Interviewer: The target is the SAV-6107-like HEPN domain-containing protein from Rhodococcus.

Its sequence is: MLTNPVTGPTSGNSHRKGDVRNPGARRSSALLDRADALLAQSVGAGGPADRFHSAYLAALRGAGAVLAAAEGPAGSKRTRTRNAWVLMAGAAPDFANWADYFAGHSPTRAAIEAGMSRTLTDLEADEFFVEVGRFLQAVEDHIERGAGLDLRAS

The starting minibinder is: GKTEKEKIAEEIVRLAKGFMESIELYQMAKILIQQAEFSEEVLRRLLKLAEKGEIEKLKEVLLEEYKKVAKKNGDGRFYKLFEKVVEENS

Modelled complex:
């Protein structure tokens, strides 16, 4: 996470071209790099539960990247919900279907973390891994086109 | 009920398990062969290479054929990851 953002752009910004940098774009890019590392780590994991879990964490970083790309003073305040998928769908409606997909896997993740649950199959983990990769590609595409671009092409 | 493509893919993966140099390479190849929706023609080509033990050529063809599919499937990040894993194991 970035430094304490309560000190976002100040009145001392003098109104000139103080907008030559976009902190949200840098945060978004860093989160996407982190997601890539987690996805690569997933492929080396020894079992399907570990592979799924690392991929899920990568997807959470992807959601964070979407949120960072949409931010105003995002680091100054978080909303009351901590559900990354709800936040992502609200910030970027084009990702609502992805948000639904990942929200559907929250019980599986919780069960794995609790050491309980049905056995996750190799096939289930592999399918999820592929979908996370597709999601992260969509996130990268979204970031490169910039927030607010006309995206009705989807 | 398994489809013919599923049967071919399983056999490629079985044969490749003994030849792949790393867990990462094997896992990526397995996922791609089973999930990337290659045509039966491509799968049979991969099978022949696996049967002959031509693993370097198998990796080449898999990478080449996946590149064609990756744009259609939105899998570009997987292609880059697989390319990196193949290069690290060449």
């Amino acid at each position: 996470m970035l430094t304490n953002p309560v000190t976002g752009p100040t009145s001392g910004n003098s109104h000139r071209k103080g907008d030559v940098r976009n902190p949200g774009a840098r945060r978004s890019s860093a989160l996407l790099d982190r997601a890539d590392a987690l996805l690569a780590q997933s492929v080396g994991a020894g079992g399907p539960a570990d592979r799924f879990h690392s991929a899920y964490l990568a997807a959470l970083r992807g959601a964070g990247a979407v949120l960072a790309a949409a931010e105003g003073p995002a680091g100054s305040k978080r909303t009351r919900t901590r559900n990354a998928w709800v936040l992502m769908a609200g910030a970027a409606p084009d990702f609502a279907n992805w948000a639904d997909y990942f929200a559907g896997h929250s019980p599986t993740r919780a069960a794995i973390e609790a050491g309980m649950s049905r056995t996750l199959t190799d096939l289930e983990a592999d399918e999820f891994f592929v979908e996370v990769g597709r999601f992260l590609q969509a996130v990268e595409d979204h970031i490169e086109r910039g927030a607010g671009l006309d995206l009705r092409a989807s | 009920g398994k489809t013919e493509k599923e049967k071919i893919a399983e056999e490629i993966v079985r044969l490749a398990k003994g030849f792949m140099e790393s867990i990462e390479l094997y896992q990526m190849a397995k996922i791609l062969i089973q999930q990337a929706e290659f045509s039966e023609e491509v799968l049979r080509r991969l099978l022949k290479l696996a049967e002959k033990g031509e693993i370097e050529k198998l990796k080449e063809v898999l990478l080449e054929e996946y590149k064609k599919v990756a744009k259609k499937n939105g899998d570009g990040r997987f292609y880059k990851l697989f390319e990196k894993v193949v290069e690290e194991n060449s």

Designer: Every structure and every effect on binding discussed here is predicted by computer rather than measured.

Interviewer: What happens with the binder mutation I31R?

Designer: It underperforms the starting design in silico by a wide margin. I31, on binder helix 2, rests against the target's D126 and F129, and with arginine there, no reliable binding arrangement is predicted. Although D126 offers an opposite charge, the site probably suits a compact, nonpolar side chain. The starting design remains the incumbent, our best so far.

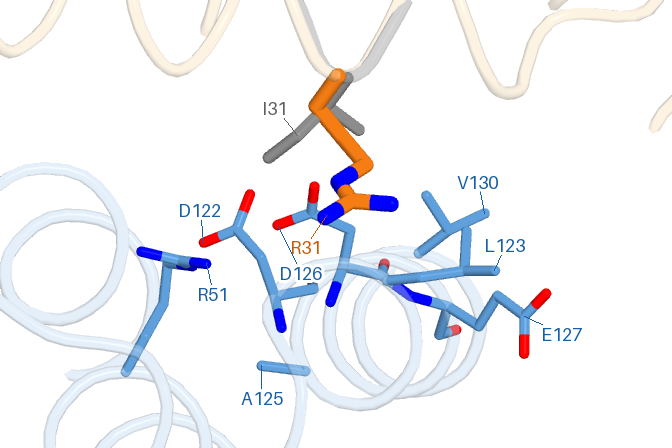
I31R is overlaid on the earlier pose, with the old side chain gray, the new one orange, and target residues including D126, E127 and V130 blue. The close-ups each come from a single predicted structure, whose polar contacts are dashed; a bond that most other predictions lack is treated as absent in the text.

Interviewer: What about D75E, on binder helix 5?

Designer: That variant outperforms the start in silico and becomes the incumbent. D75 lies against the target's R134 and forms a salt bridge with it. E75 keeps the bridge without the close packing. Its extra methylene may let the charges meet more comfortably, though the contacts alone don't explain the gain.

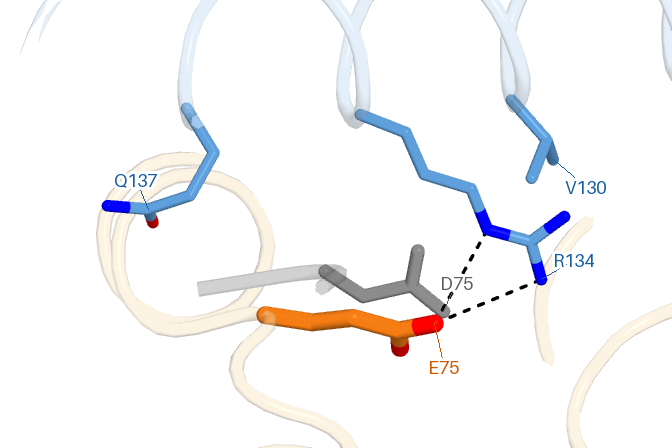
D75E is shown with target residues V130, R134 and Q137.

Interviewer: With E75 carried forward, how does R77I fare?

Designer: The calculation strongly disfavors it. R77, also on binder helix 5, forms salt bridges with the target's D36 and E140, lies against L136, Q137 and E140, and makes a backbone hydrogen bond to Q137. Isoleucine has neither the charge nor the reach for those bridges, which may be why no convincing complex emerges.

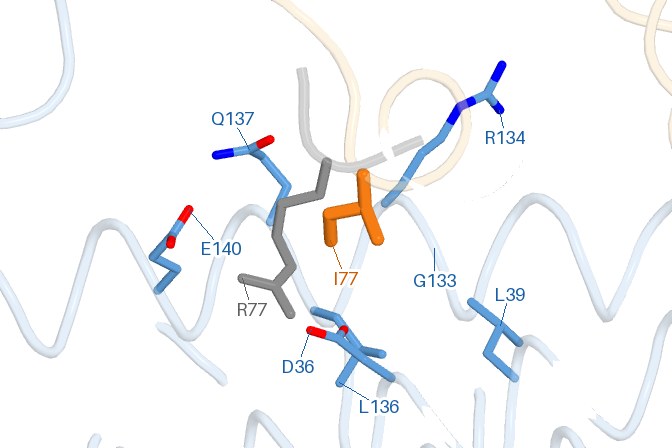
R77I is superimposed on the earlier pose beside target residues D36, L136, Q137 and E140.

Interviewer: And R77E?

Designer: It also underperforms badly in silico, and the binder's placement becomes uncertain. Glutamate puts a negative charge where arginine pairs with the target's acidic D36 and E140, so attraction presumably turns into repulsion.

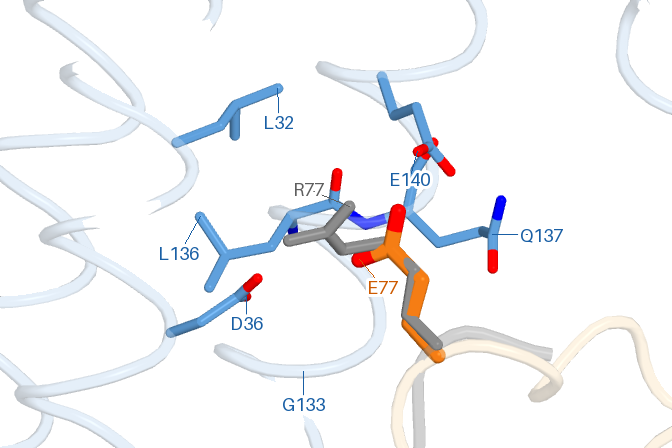
R77E is laid over the earlier pose near target residues D36, Q137 and E140.

Interviewer: Back on helix 2, what does I31D do?

Designer: This variant is heavily disfavored by the calculation, with no dependable model of the complex. Aspartate is a poor replacement for isoleucine against the target's F129, and it brings a like charge near D126. Since either charge fares poorly here, I infer that nonpolar packing is what matters.

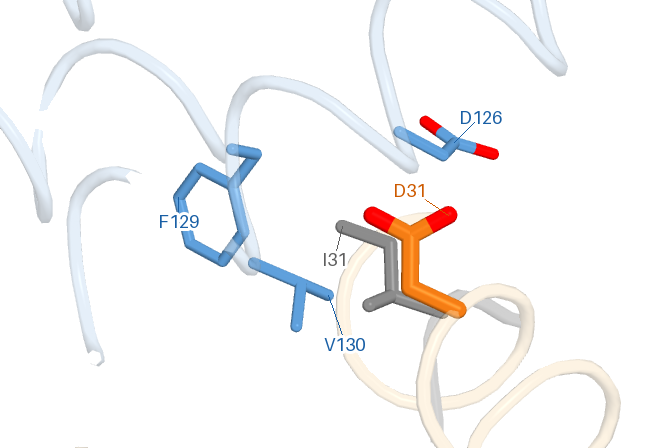
I31D is placed on the earlier pose with target residues D126, F129 and V130.

Interviewer: How does F78W compare with the incumbent?

Designer: It falls far behind in silico. In the incumbent, F78 on binder helix 5 sits against the target's F129, V130 and G133. Glycine has no side chain, so the ring comes close to the target helix itself. The larger tryptophan may not fit there, and the prediction doesn't settle on a trustworthy arrangement.

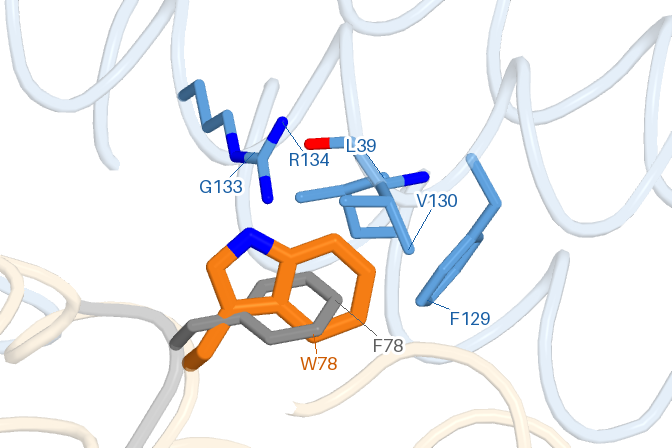
F78W appears with target residues L39, F129, V130 and G133.

Interviewer: What comes of G74S, in the binder loop before helix 5?

Designer: The calculation disfavors it sharply and can't place the binder with confidence. G74 only grazes the target's Q137, so its contacts don't account for so large an effect. Glycine can adopt backbone angles that strain other residues, and the loop may need that freedom to position helix 5.

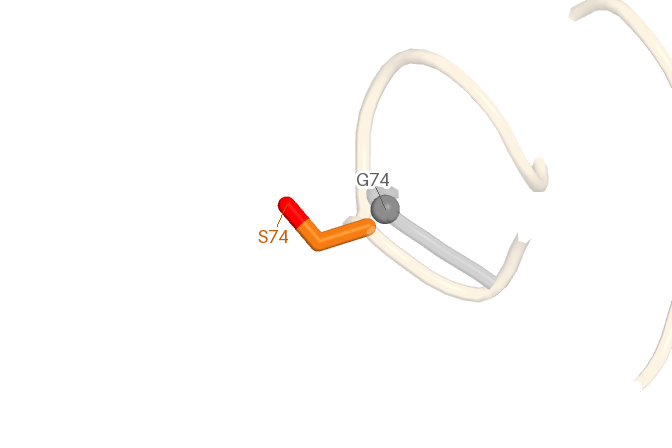
G74S is shown with no target residue near enough to be drawn.

Interviewer: What is the result for R77S?

Designer: It greatly underperforms the incumbent in silico, again without a reliable complex. Serine is polar, but it is uncharged and probably too short to replace arginine's links to the target's D36 and E140 or its packing along L136.

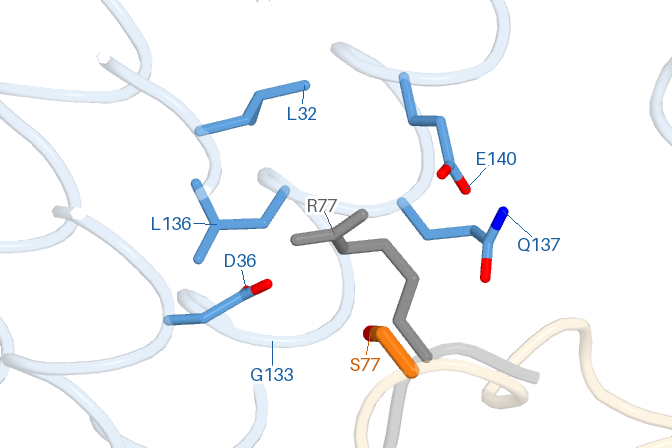
R77S is overlaid on the earlier pose among target residues D36, L136 and E140.

Interviewer: And F78Y?

Designer: It is strongly disfavored by the calculation. Like phenylalanine, Y78 touches the target's F129, V130 and G133, and it adds hydrogen bonds to the backbone of F129 and V130. Meanwhile, the binder's L81 loses contact with the target's L39. Burying a hydroxyl means stripping away its water, and the added bulk may nudge helix 5. Extra hydrogen bonds don't guarantee better predicted binding.

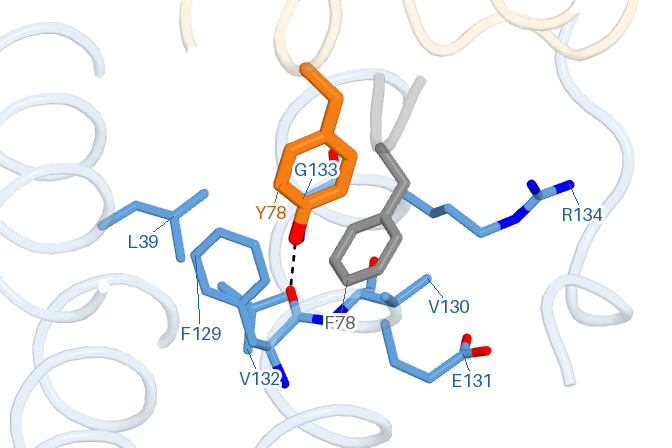
F78Y is shown beside target residues L39, F129, V130 and G133.

Interviewer: Where does R77L land?

Designer: Far below the incumbent in silico, with no credible placement on the target. Leucine could mimic the nonpolar stem of arginine near the target's L136, but it can't pair with D36 or E140. Isoleucine, glutamate, serine and leucine all lack a long, positively charged side chain, which suggests a shared cause.

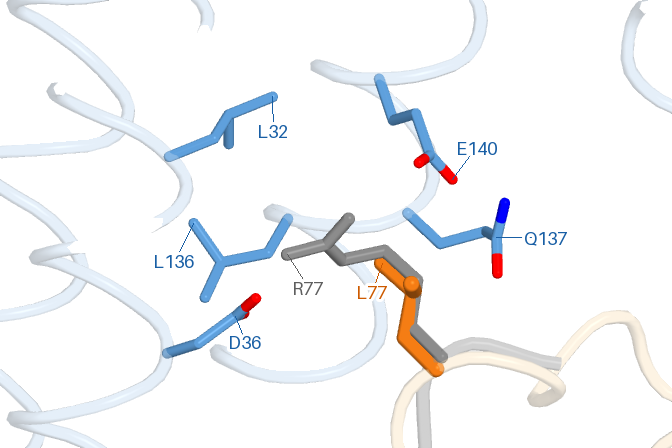
R77L is superimposed on the earlier pose with target residues D36, L136, Q137 and E140.

Interviewer: What about Q27W, on binder helix 2?

Designer: The calculation disfavors it by a large margin. In the incumbent, Q27 nestles against the target's V43 and R51, whereas tryptophan leaves the complex poorly defined. Its rigid double ring is probably too bulky for that space.

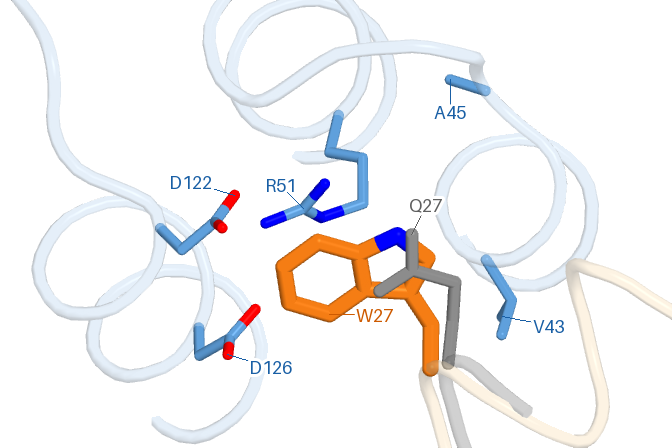
Q27W is laid over the earlier pose near target residues V43, A45 and R51.

Interviewer: What about Q27N?

Designer: It outperforms the incumbent in silico by a large margin and replaces it, so N27 and E75 both go forward. Asparagine keeps glutamine's contacts with the target's V43 and R51 and adds hydrogen bonds to the backbone of V43 and A45. The shorter side chain seems to hold its amide just where a target helix gives way to a loop, leaving backbone groups available.

Elsewhere, the binder's I23 gains contact with the target's G46, and the binder's K30 gains a salt bridge to D122. The binder's M28 and R77 lose their packing against V43 and L136, respectively. These shifts may also affect the outcome.

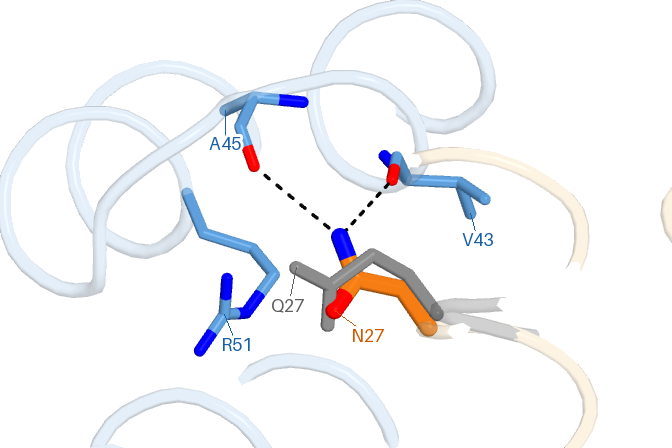
Q27N appears with target residues V43, A45 and R51.

Interviewer: On that background, how does F78L do?

Designer: It is favored by the calculation and joins N27 and E75 in the new incumbent. Leucine covers the same target residues as phenylalanine: F129, V130 and G133. Around it, the binder's Q35 now meets the target's D126 and E127, and the binder's E75 settles against R134. A smaller nonpolar side chain may let the helices sit closer, which would also fit the poor results for tryptophan and tyrosine.

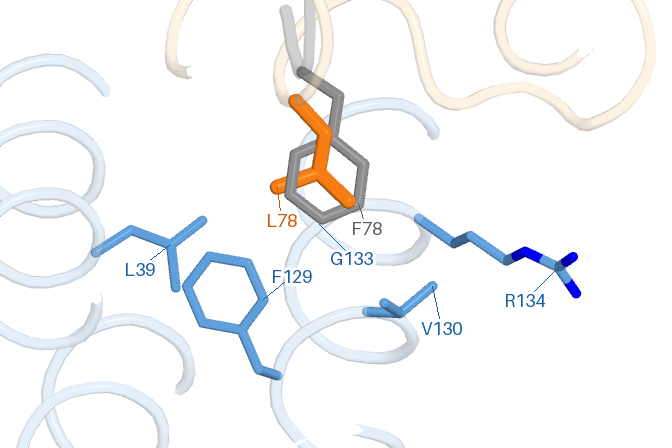
F78L is shown among target residues F129, V130, G133 and R134.

Interviewer: What does Q35V do, on binder helix 2?

Designer: It comes out about level in silico, so the incumbent keeps Q35. Valine touches the target's D126, E127 and V130 just as glutamine does. The position apparently supplies surface contact with little need for an amide.

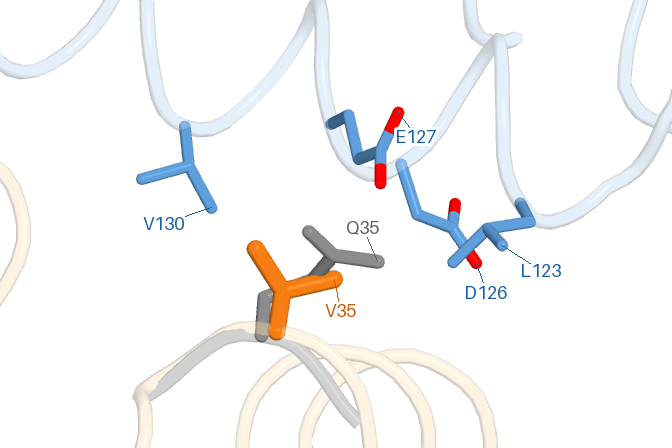
Q35V is shown with target residues L123, D126, E127 and V130.

Interviewer: And N27E?

Designer: The calculation neither favors nor disfavors it appreciably, and N27 stays. Glutamate gives up the hydrogen bonds to the backbone of the target's V43 and A45, along with the packing on V43. Instead, it lies against the target's R51 and forms a salt bridge with it.

The binder's I31 also reaches R51, and the binder's Q35 hydrogen-bonds to the backbone of L123. However, the binder's I23 loses the target's G44 and G46, and the binder's E24 loses V43. The gains and losses appear to cancel.

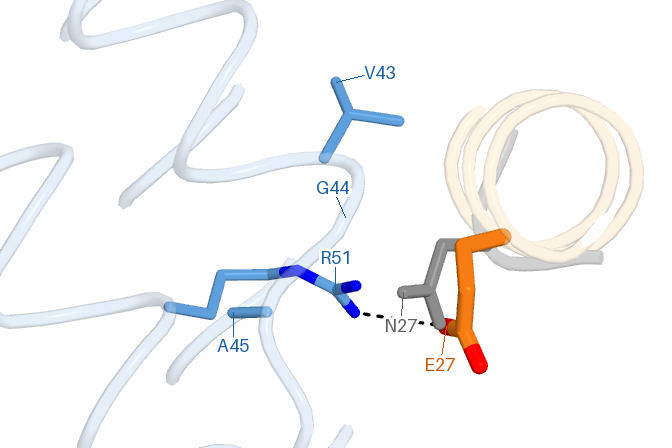
N27E appears beside target residues V43, G44, A45 and R51.

Interviewer: Which design is best overall?

Designer: The one carrying Q27N, D75E and F78L. It far outperforms the start in silico, and its interface is predicted with confidence.

Its sequence is: GKTEKEKIAEEIVRLAKGFMESIELYNMAKILIQQAEFSEEVLRRLLKLAEKGEIEKLKEVLLEEYKKVAKKNGEGRLYKLFEKVVEENS

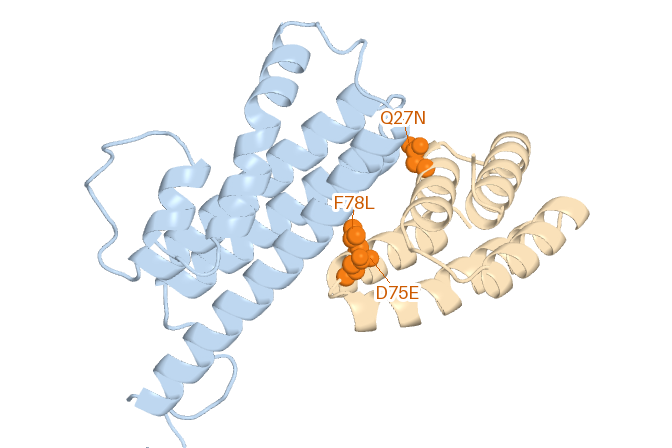
The whole final complex shows the target in pale blue and the binder in pale orange, with the side chains of Q27N, D75E and F78L as orange spheres.

Interviewer: What does this target want from a binder?

Designer: The predictions favor nonpolar packing around the target's F129 and V130, flanked by well-placed polar groups on binder helices 2 and 5. In the middle, they favor isoleucine at binder position 31 and leucine at 78. Around those, they favor arginine at 77 for the target's D36 and E140, and glutamate over aspartate at 75 for the target's R134. At binder position 27, asparagine bonding to the target backbone and glutamate pairing with the target's R51 do about equally well, and position 35 accepts glutamine or valine.

On the binder, the predictions argue against a charge at 31, tryptophan at 27, tryptophan or tyrosine at 78, giving up the arginine at 77, and serine in place of the loop glycine at 74.